# Designing a nanobody against a ChsH2 C-terminal OB-fold domain-containing protein

The target is a ChsH2 C-terminal OB-fold domain-containing protein from Hyphomicrobiales.

Target sequence: MTDKPPFTATELTRPFWDATLERRFLLQYDPAADRYQFYPRPISLFTPRTDLEWREASGAGTLVAVSLCHTPGPGFGPETPYILSIVRLREGPRVFARVTGAAYEDLRVGQEMRLVWGEERGEGREYLFAPAGANP

Starting nanobody, numbered sequentially along the chain: QVQLQESGGGLVQAGGSLRLSCAASGSIYDDDFMGWYRQAPGKQREFVAISADGRALYAGSVKGRFTISRDNAKNTVYLQMNSLEPEDTAVYYCNVLTQYDDYWGQGTQVTVSA

The two are predicted to dock like this:
């Protein structure tokens, strides 16, 4: 039995978490500003709009920061050390997620990353990143 | 619009310590990222440490020697640099990553002499 916390959707975040179960990463989009935002909020960060659209991210991004984590969160003890990252999506938003598909020593800030999918837990599926251009 | 003011750089002997500070003006949320990058002459800019939402990430080369901390009430990020080595010599840049934009300081020189 895994000790990892389940993903839990609220009314606000349900479209996002439901989409992860279909391996789709949704962003909120403000058409008046032509801008994306993440994590879901009830209002645009750019205009006074509350009627944001849901649009699927390309899955492409750029590595902004990366660290090897030796202090696990709940349920991650067997996977320690693991790689944590911040990736800036092509659409603009930054996302905090684990990295797979490369050794920590081979990762470079500024390199191209692509979205990949992990295990389903609770009401959602874990999203991760891997180096772009490598086979899945 | 965010403006960044860095301080604390300088010359120090190997084994010494420095504390860098960076105060941000403008609208910063607790889940925006504040951190530090560095660039040595002839090298690409490299990640040092970044903090958001009570969490911190460190480059492997500085982990255990450098500590990032953040005072959200003052919109200020600090980098405590201990056990400095000549290889830490670089221009250190404060960085703020919002949902919209990347902001960079002008940099502060850190020089570690043998």
């Amino acid at each position: 039995m895994t000790d990892k916390p389940p993903f839990t959707a609220t009314e606000l975040t349900r479209p996002f978490w439901d989409a992860t179960l279909e391996r789709r990463f949704l962003l909120q989009y403000d058409p008046a500003a032509d801008r994306y935002q993440f994590y879901p909020r009830p209002i645009s960060l750019f205009t006074p709009r509350t009627d944001l659209e849901w649009r699927e991210a390309s899955g492409a991004g750029t590595l902004v920061a990366v660290s090897l984590c030796h202090t696990p969160g709940p349920g991650f003890g067997p996977e320690t050390p693991y790689i944590l990252s911040i990736v800036r999506l092509r659409e603009g938003p930054r996302v905090f997620a684990r990295v797979t598909g490369a050794a920590y020593e081979d990762l470079r800030v500024g390199q191209e990353m692509r979205l990949v999918w992990g295990e389903e837990r609770g009401e959602g599926r874990e999203y991760l990143f891997a180096p772009a251009g490598a086979n899945p | 619009q965010v403006q960044l003011q860095e301080s604390g750089g300088g010359l120090v002997q190997a084994g010494g310590s420095l504390r860098l500070s960076c105060a941000a003006s403008g609208s910063i949320y607790d889940d925006d990222f504040m951190g530090w990058y560095r660039q040595a002459p002839g090298k690409q800019r490299e990640f040092v440490a970044i903090s958001a939402d009570g969490r911190a990430l460190y480059a492997g080369s500085v982990k255990g020697r450098f500590t990032i901390s953040r005072d959200n009430a003052k919109n200020t990020v600090y980098l405590q640099m201990n056990s400095l080595e000549p290889e830490d010599t670089a221009v250190y840049y404060c960085n703020v990553l919002t949902q919209y934009d990347d902001y960079w300081g002008q940099g502060t020189q850190v020089t570690v002499s043998a």

None of these binders has been made or tested; all structures and binding effects are computed predictions.

## Design 1

What happens when the binder takes D to P at position 31 (CDR1) and Y to F at position 58 (CDR2)?

Prediction: The design scores below its parent, the starting nanobody, which is retained. In the parent, D31 forms a salt bridge with target R41, and Y58 hydrogen-bonds through its backbone to target S67. The variant has no reliable pose. Phenylalanine could keep a backbone bond, whereas proline cannot form a salt bridge, but neither substitution is tried alone.

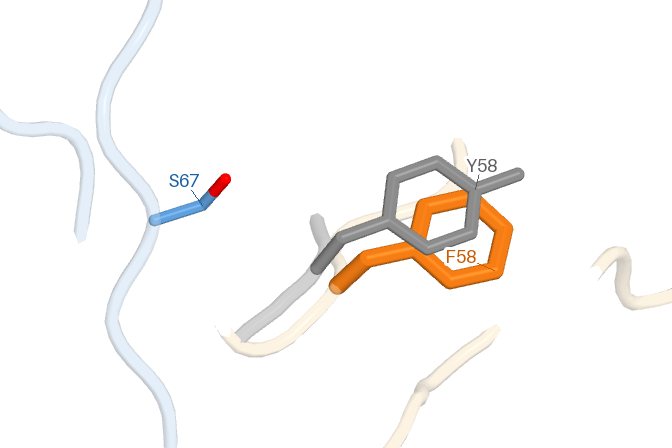
Y to F at position 58 near target S67, with the old side chain gray, the new one orange and target residues blue. Throughout, dashed lines are the polar contacts of just the one model drawn; the text follows the consensus of the predictions, so the two can differ.

## Design 2

How does L to Y at position 57, in CDR2, affect binding?

Prediction: Predicted binding is weaker, so the parent stays. L57 rests against target strand residues S67, L84 and F96. The tyrosine variant cannot be placed with confidence; a larger, rigid ring may suit this largely hydrophobic patch poorly.

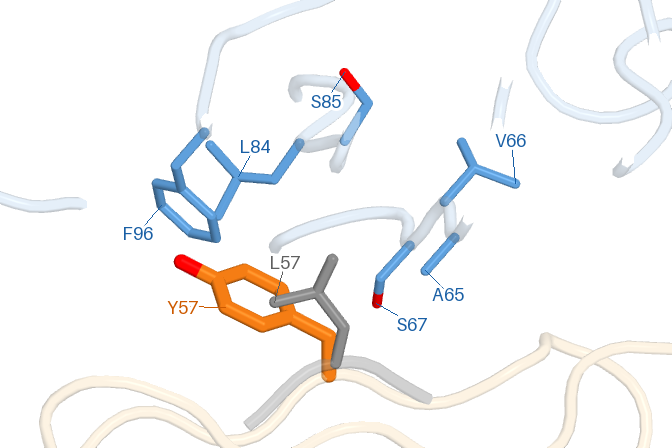
L to Y at position 57, laid onto the earlier pose, near target S67, L84 and F96.

## Design 3

What is the effect of D to G at position 102, in CDR3?

Prediction: The substitution is predicted to be deleterious and is dropped. D102 pairs with target R88, a salt bridge glycine cannot make, and the new pose is uncertain. Losing that bridge may matter in this parent, as may glycine's added flexibility.

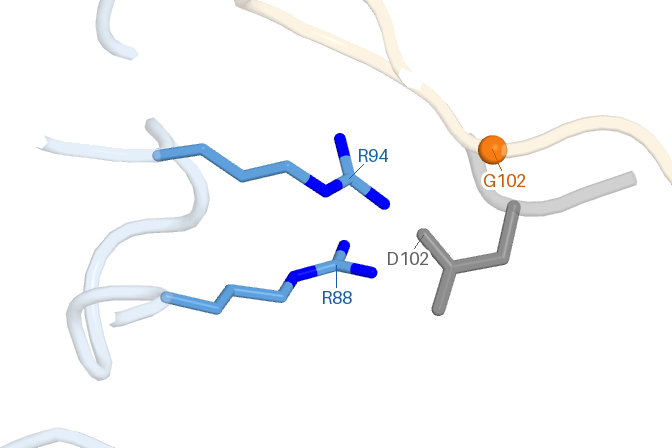
D to G at position 102 beside target R88 and R94.

## Design 4

How does CDR3 respond to Q to I at position 99 together with D to W at position 101?

Prediction: The pair is predicted to destabilize the complex and is set aside. Binder Q99 leans on target L45, while D101 has no consistent partner. Both replacements make the loop more hydrophobic, but without a dependable pose the contacts cannot explain the loss.

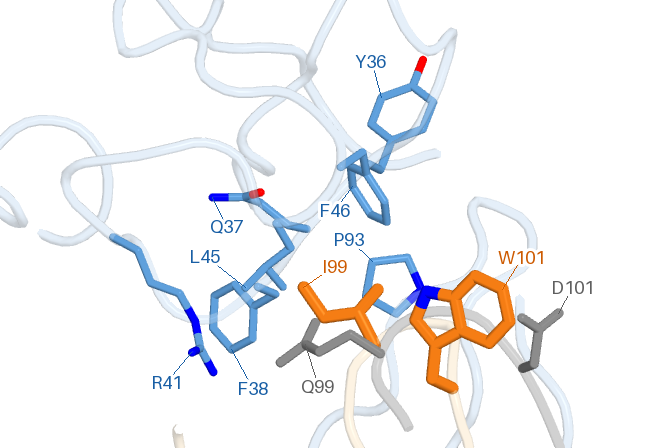
Q to I at position 99 and D to W at position 101, near target Q37, L45 and F46.

## Design 5

What follows from F to V at position 33 (CDR1) and L to G at position 97 (CDR3)?

Prediction: This design is predicted to bind worse, and the parent remains. F33 covers target I86, R94 and F96, and L97 meets target V64 and R94. Shrinking both probably strips away useful packing, although the variant's placement is unresolved.

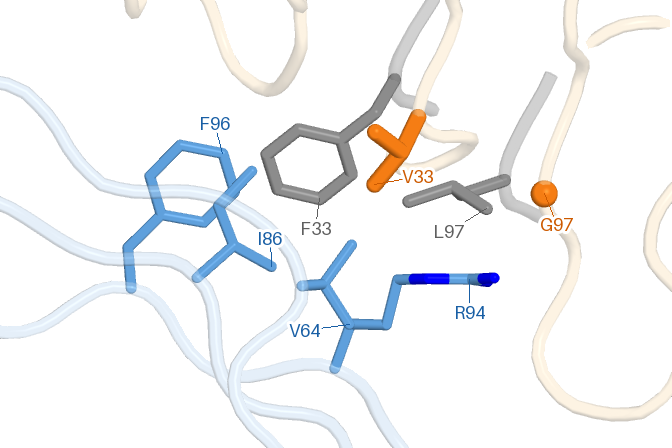
F to V at position 33 and L to G at position 97, with target V64, I86, R94 and F96.

## Design 6

What does L to W at position 57 do?

Prediction: It scores below the parent and is discarded. As with tyrosine, leucine's contacts with target S67, L84 and F96 give way to an uncertain pose, again suggesting a poor fit for large rings.

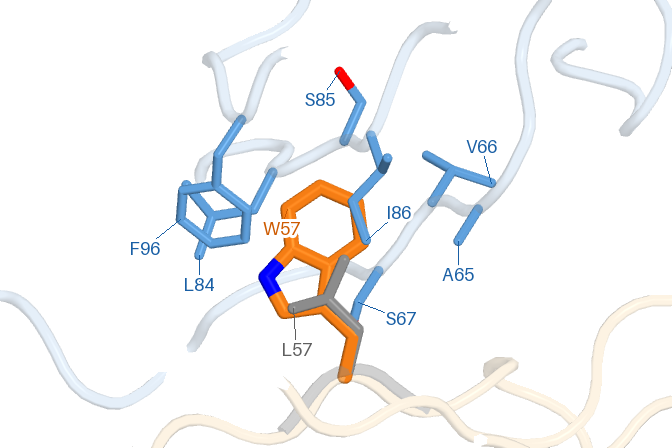
L to W at position 57, laid onto the earlier pose, near target S67, L84, I86 and F96.

## Design 7

How does the binder fare with L to Y at position 97?

Prediction: The substitution is predicted to stabilize the complex, and this design becomes the parent. Leucine touches target V64 and R94; tyrosine lies against R88, G92 and R94 and hydrogen-bonds to the G92 backbone. Binder Y29 also gains contact with target L45. A side chain that can both pack and hydrogen-bond seems to suit this arginine-flanked site.

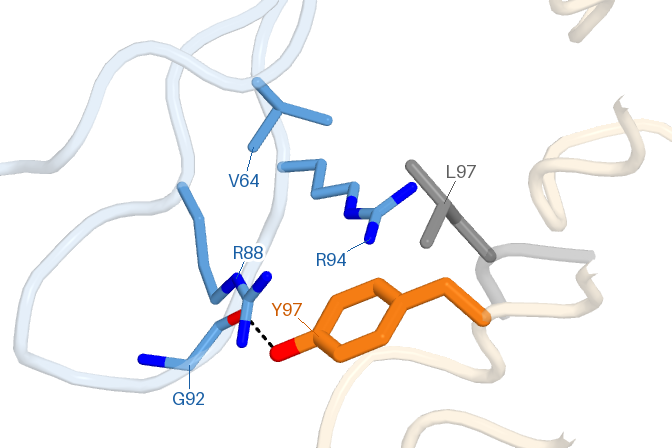
L to Y at position 97 among target V64, R88, G92 and R94.

## Design 8

What results from R to N at position 55 (CDR2) with Y to Q at position 100 (CDR3)?

Prediction: Predicted binding is stronger, and both substitutions carry forward. N55 touches target F96, as arginine does. Q100 keeps tyrosine's contacts with target R35 and F46 and adds hydrogen bonds to the backbones of Y36 and E91. Elsewhere, binder Y29 and D31 gain hydrogen bonds, while F33 and A52 lose contact with target F96. The new bonds may help, though the two substitutions cannot be credited separately.

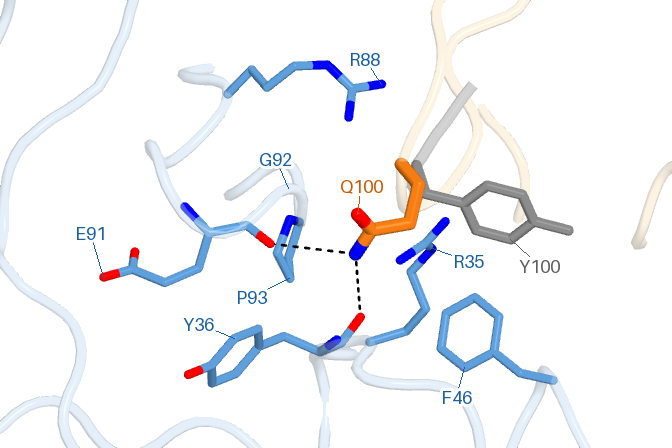
Y to Q at position 100 near target R35, Y36, F46 and E91.

## Design 9

What happens with D to N at position 31 and Y to F at position 97?

Prediction: The design scores far below the parent, which is kept. Binder D31 has a salt bridge to target R41 and a backbone bond to R94; neutral N31 only grazes R41. F97 lies against target R88 and R94 but loses Y97's V64 contact and backbone bond to R94. Binder residues 98, 99 and 101 also lose their backbone bonds to target R88. A new salt bridge from binder D102 to target R94 apparently cannot offset these losses.

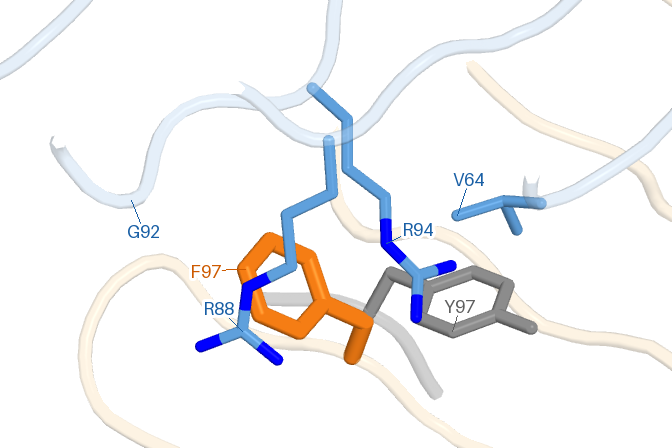
Y to F at position 97 with target V64, R88, G92 and R94.

## Design 10

What is the effect of Y to N at position 97?

Prediction: Asparagine is predicted to be beneficial, giving a new parent. It gives up tyrosine's contact with target V64 but keeps the packing and backbone bond at R94, and its amide hydrogen-bonds to both R88 and R94. Binder F33 regains target F96, and framework Y37 and F47 meet target V109, though a few other contacts lapse. Hydrogen bonding appears more valuable here than bulk.

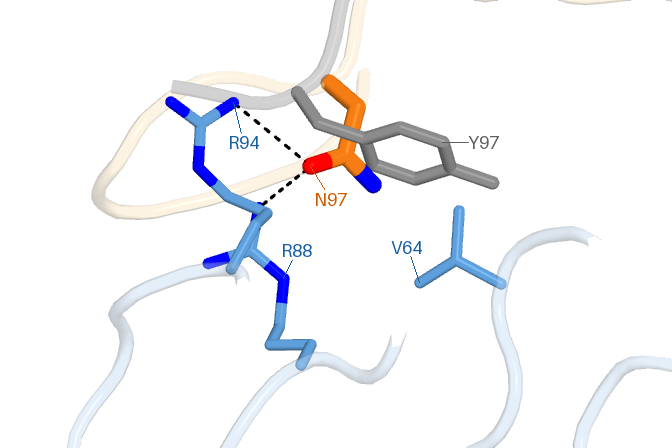
Y to N at position 97 beside target V64, R88 and R94.

## Design 11

How does D to N at position 53, in CDR2, affect the complex?

Prediction: Predicted binding is much weaker, so D53 stays. It only brushes target F96, and N53 has no lasting contact. Such small differences do not explain the drop. The negative charge may matter near the target's arginines, or aspartate may help shape the loop.

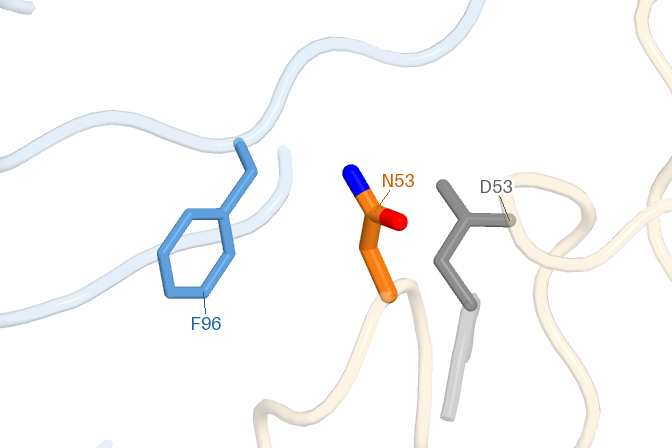
D to N at position 53 near target F96.

## Design 12

What follows from F to Y at position 33 and N to R at position 97?

Prediction: The pair is predicted to be strongly deleterious and is rejected. No trustworthy pose replaces F33's packing on target I86, R94 and F96 or N97's bonds to R88 and R94. An arginine beside two target arginines could be repelled, and a hydroxyl at 33 could be awkward to bury; either may contribute.

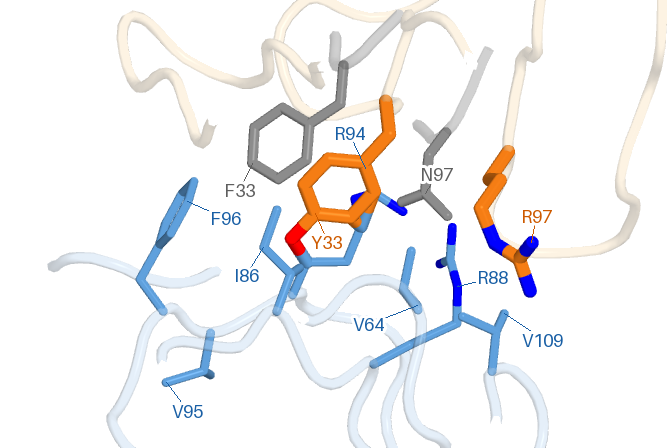
N to R at position 97 and F to Y at position 33, near target I86, R88, R94 and F96.

## Design 13

How does the binder fare with Y to I at position 29 (CDR1) and D to S at position 102?

Prediction: It scores above the parent and takes its place. Y29 has no steady partner by now, and I29 just reaches target L45. Position 102 only skims target R88 with either side chain, so there is no salt bridge left to lose. Binder D31 gains a salt bridge to target R94 and Q99 meets target Q37, while N97 loses its side-chain bond to R94 and Q99 its backbone bond to R88. The benefit may be indirect and cannot be assigned to either substitution.

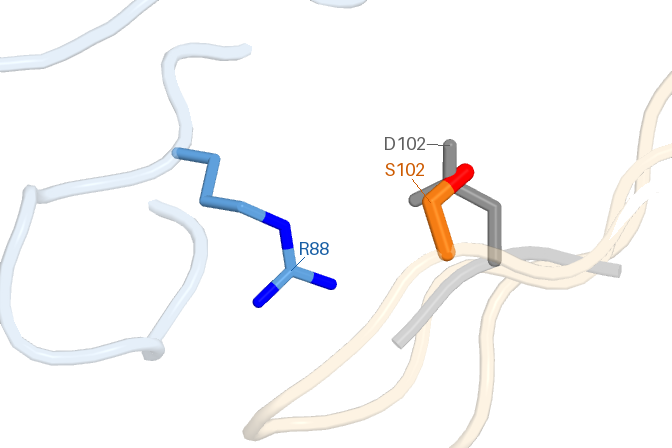
D to S at position 102 beside target R88.

## Design 14

What does Q to L at position 100 do?

Prediction: The leucine variant is predicted to bind worse, and Q100 is retained. Both residues rest on target R35 and bond to R88 through the backbone, so the contacts leave the result unexplained. This polar neighborhood may simply favor an amide.

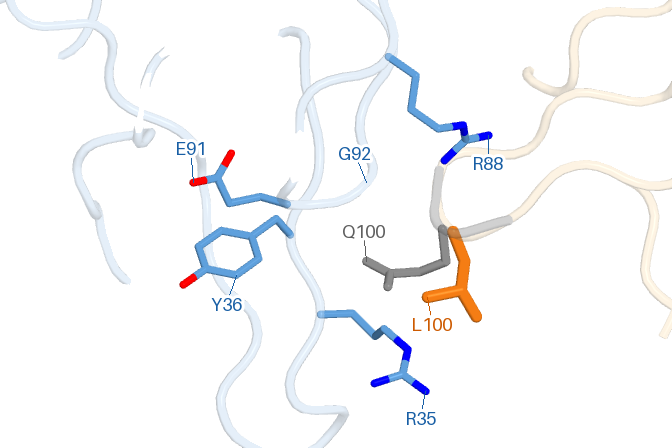
Q to L at position 100 near target R35, Y36, R88 and E91.

## Design 15

What results from F to G at position 33 with L to Y at position 57?

Prediction: Together they are predicted to destabilize the complex severely, and the parent stands. Binder F33 and L57 both press on target I86 and F96, and the variant has no dependable pose. Removing one side chain while enlarging the other probably disrupts this shared hydrophobic patch.

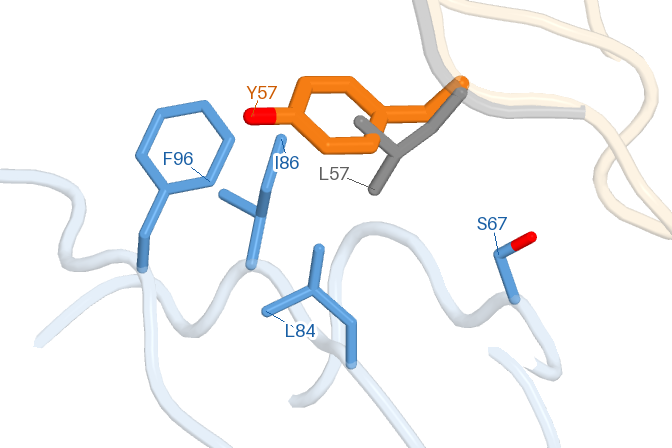
L to Y at position 57, laid onto the earlier pose, with target S67, L84, I86 and F96.

## Design 16

What happens with D to P at position 53 and T to V at position 98 (CDR3)?

Prediction: Predicted binding is far weaker, and neither substitution is kept. P53 loses aspartate's faint contact with target F96, and V98 loses threonine's backbone bond to target R88. Binder D31 also loses both its links to target R94, and N97 its bond to R88. Despite some new packing elsewhere, the binder seems to shift away from these arginines.

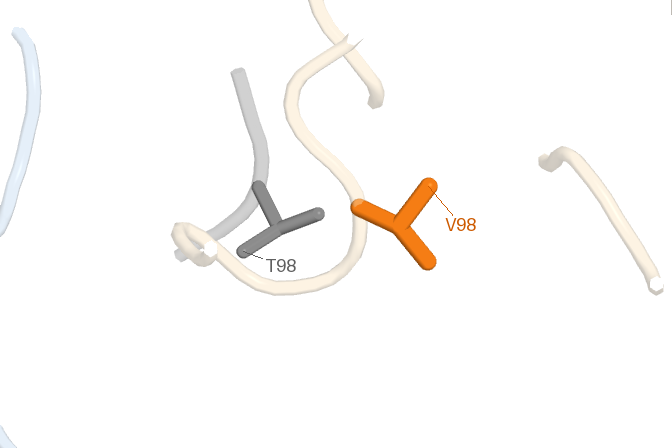
T to V at position 98, with the old binder laid onto the new pose and no target residue close enough to draw.

## Design 17

How does L to Y at position 57 behave alone in the current parent?

Prediction: It scores below the parent, which is retained. Leucine contacts target S67, L84, I86 and F96, while tyrosine keeps only L84 and F96. The branched side chain seems to fit this surface more fully.

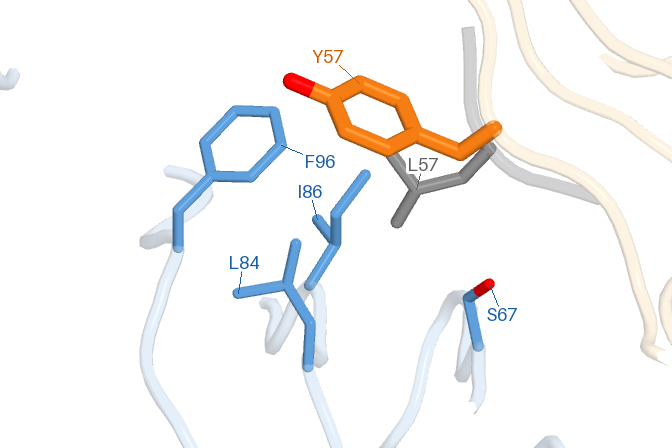
L to Y at position 57 with target S67, L84, I86 and F96.

## The best design and what the target favors

Design 13 is the best overall, with a confidently modelled interface and much stronger predicted binding than the start. It carries Y to I at position 29, R to N at 55, L to N at 97, Y to Q at 100 and D to S at 102.

Final sequence: QVQLQESGGGLVQAGGSLRLSCAASGSIIDDDFMGWYRQAPGKQREFVAISADGNALYAGSVKGRFTISRDNAKNTVYLQMNSLEPEDTAVYYCNVNTQQDSYWGQGTQVTVSA

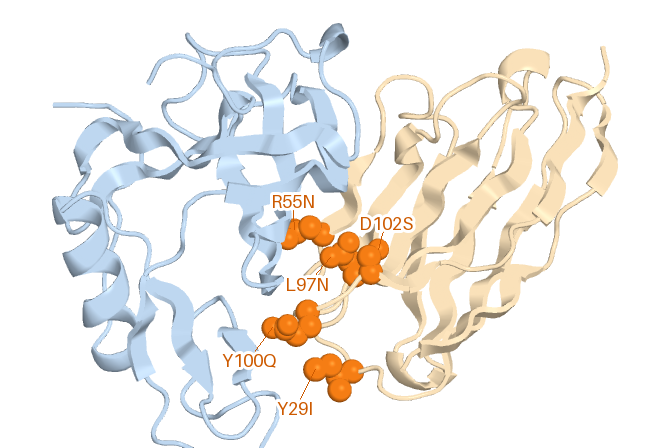
The final complex, with the target pale blue, the binder pale orange and side chains that differ from the start as orange spheres.

The predictions favor hydrophobic side chains of the right size against target L84, I86 and F96: phenylalanine at binder position 33 and leucine at 57. Large rings at 57 fare worse, as does every design altering F33, though always alongside another substitution. Binder framework residues Y37 and F47 extend the interface across target V64, A65, V66 and V109, but are never varied.

Around the target's arginines, the predictions favor acidic and neutral polar partners. Binder D31 pairs with R41 and R94, N97 hydrogen-bonds to R88, and Q99 bonds to R94 and the F38 backbone. The binder backbone at 98, 100 and 101 also holds R88, with glutamine preferred over leucine at 100. Aspartate is favored at 53 despite its minimal contact. The patterns to avoid are removing the charge at 31 or 53, making CDR3 more hydrophobic and, more tentatively, placing a positive charge at 97.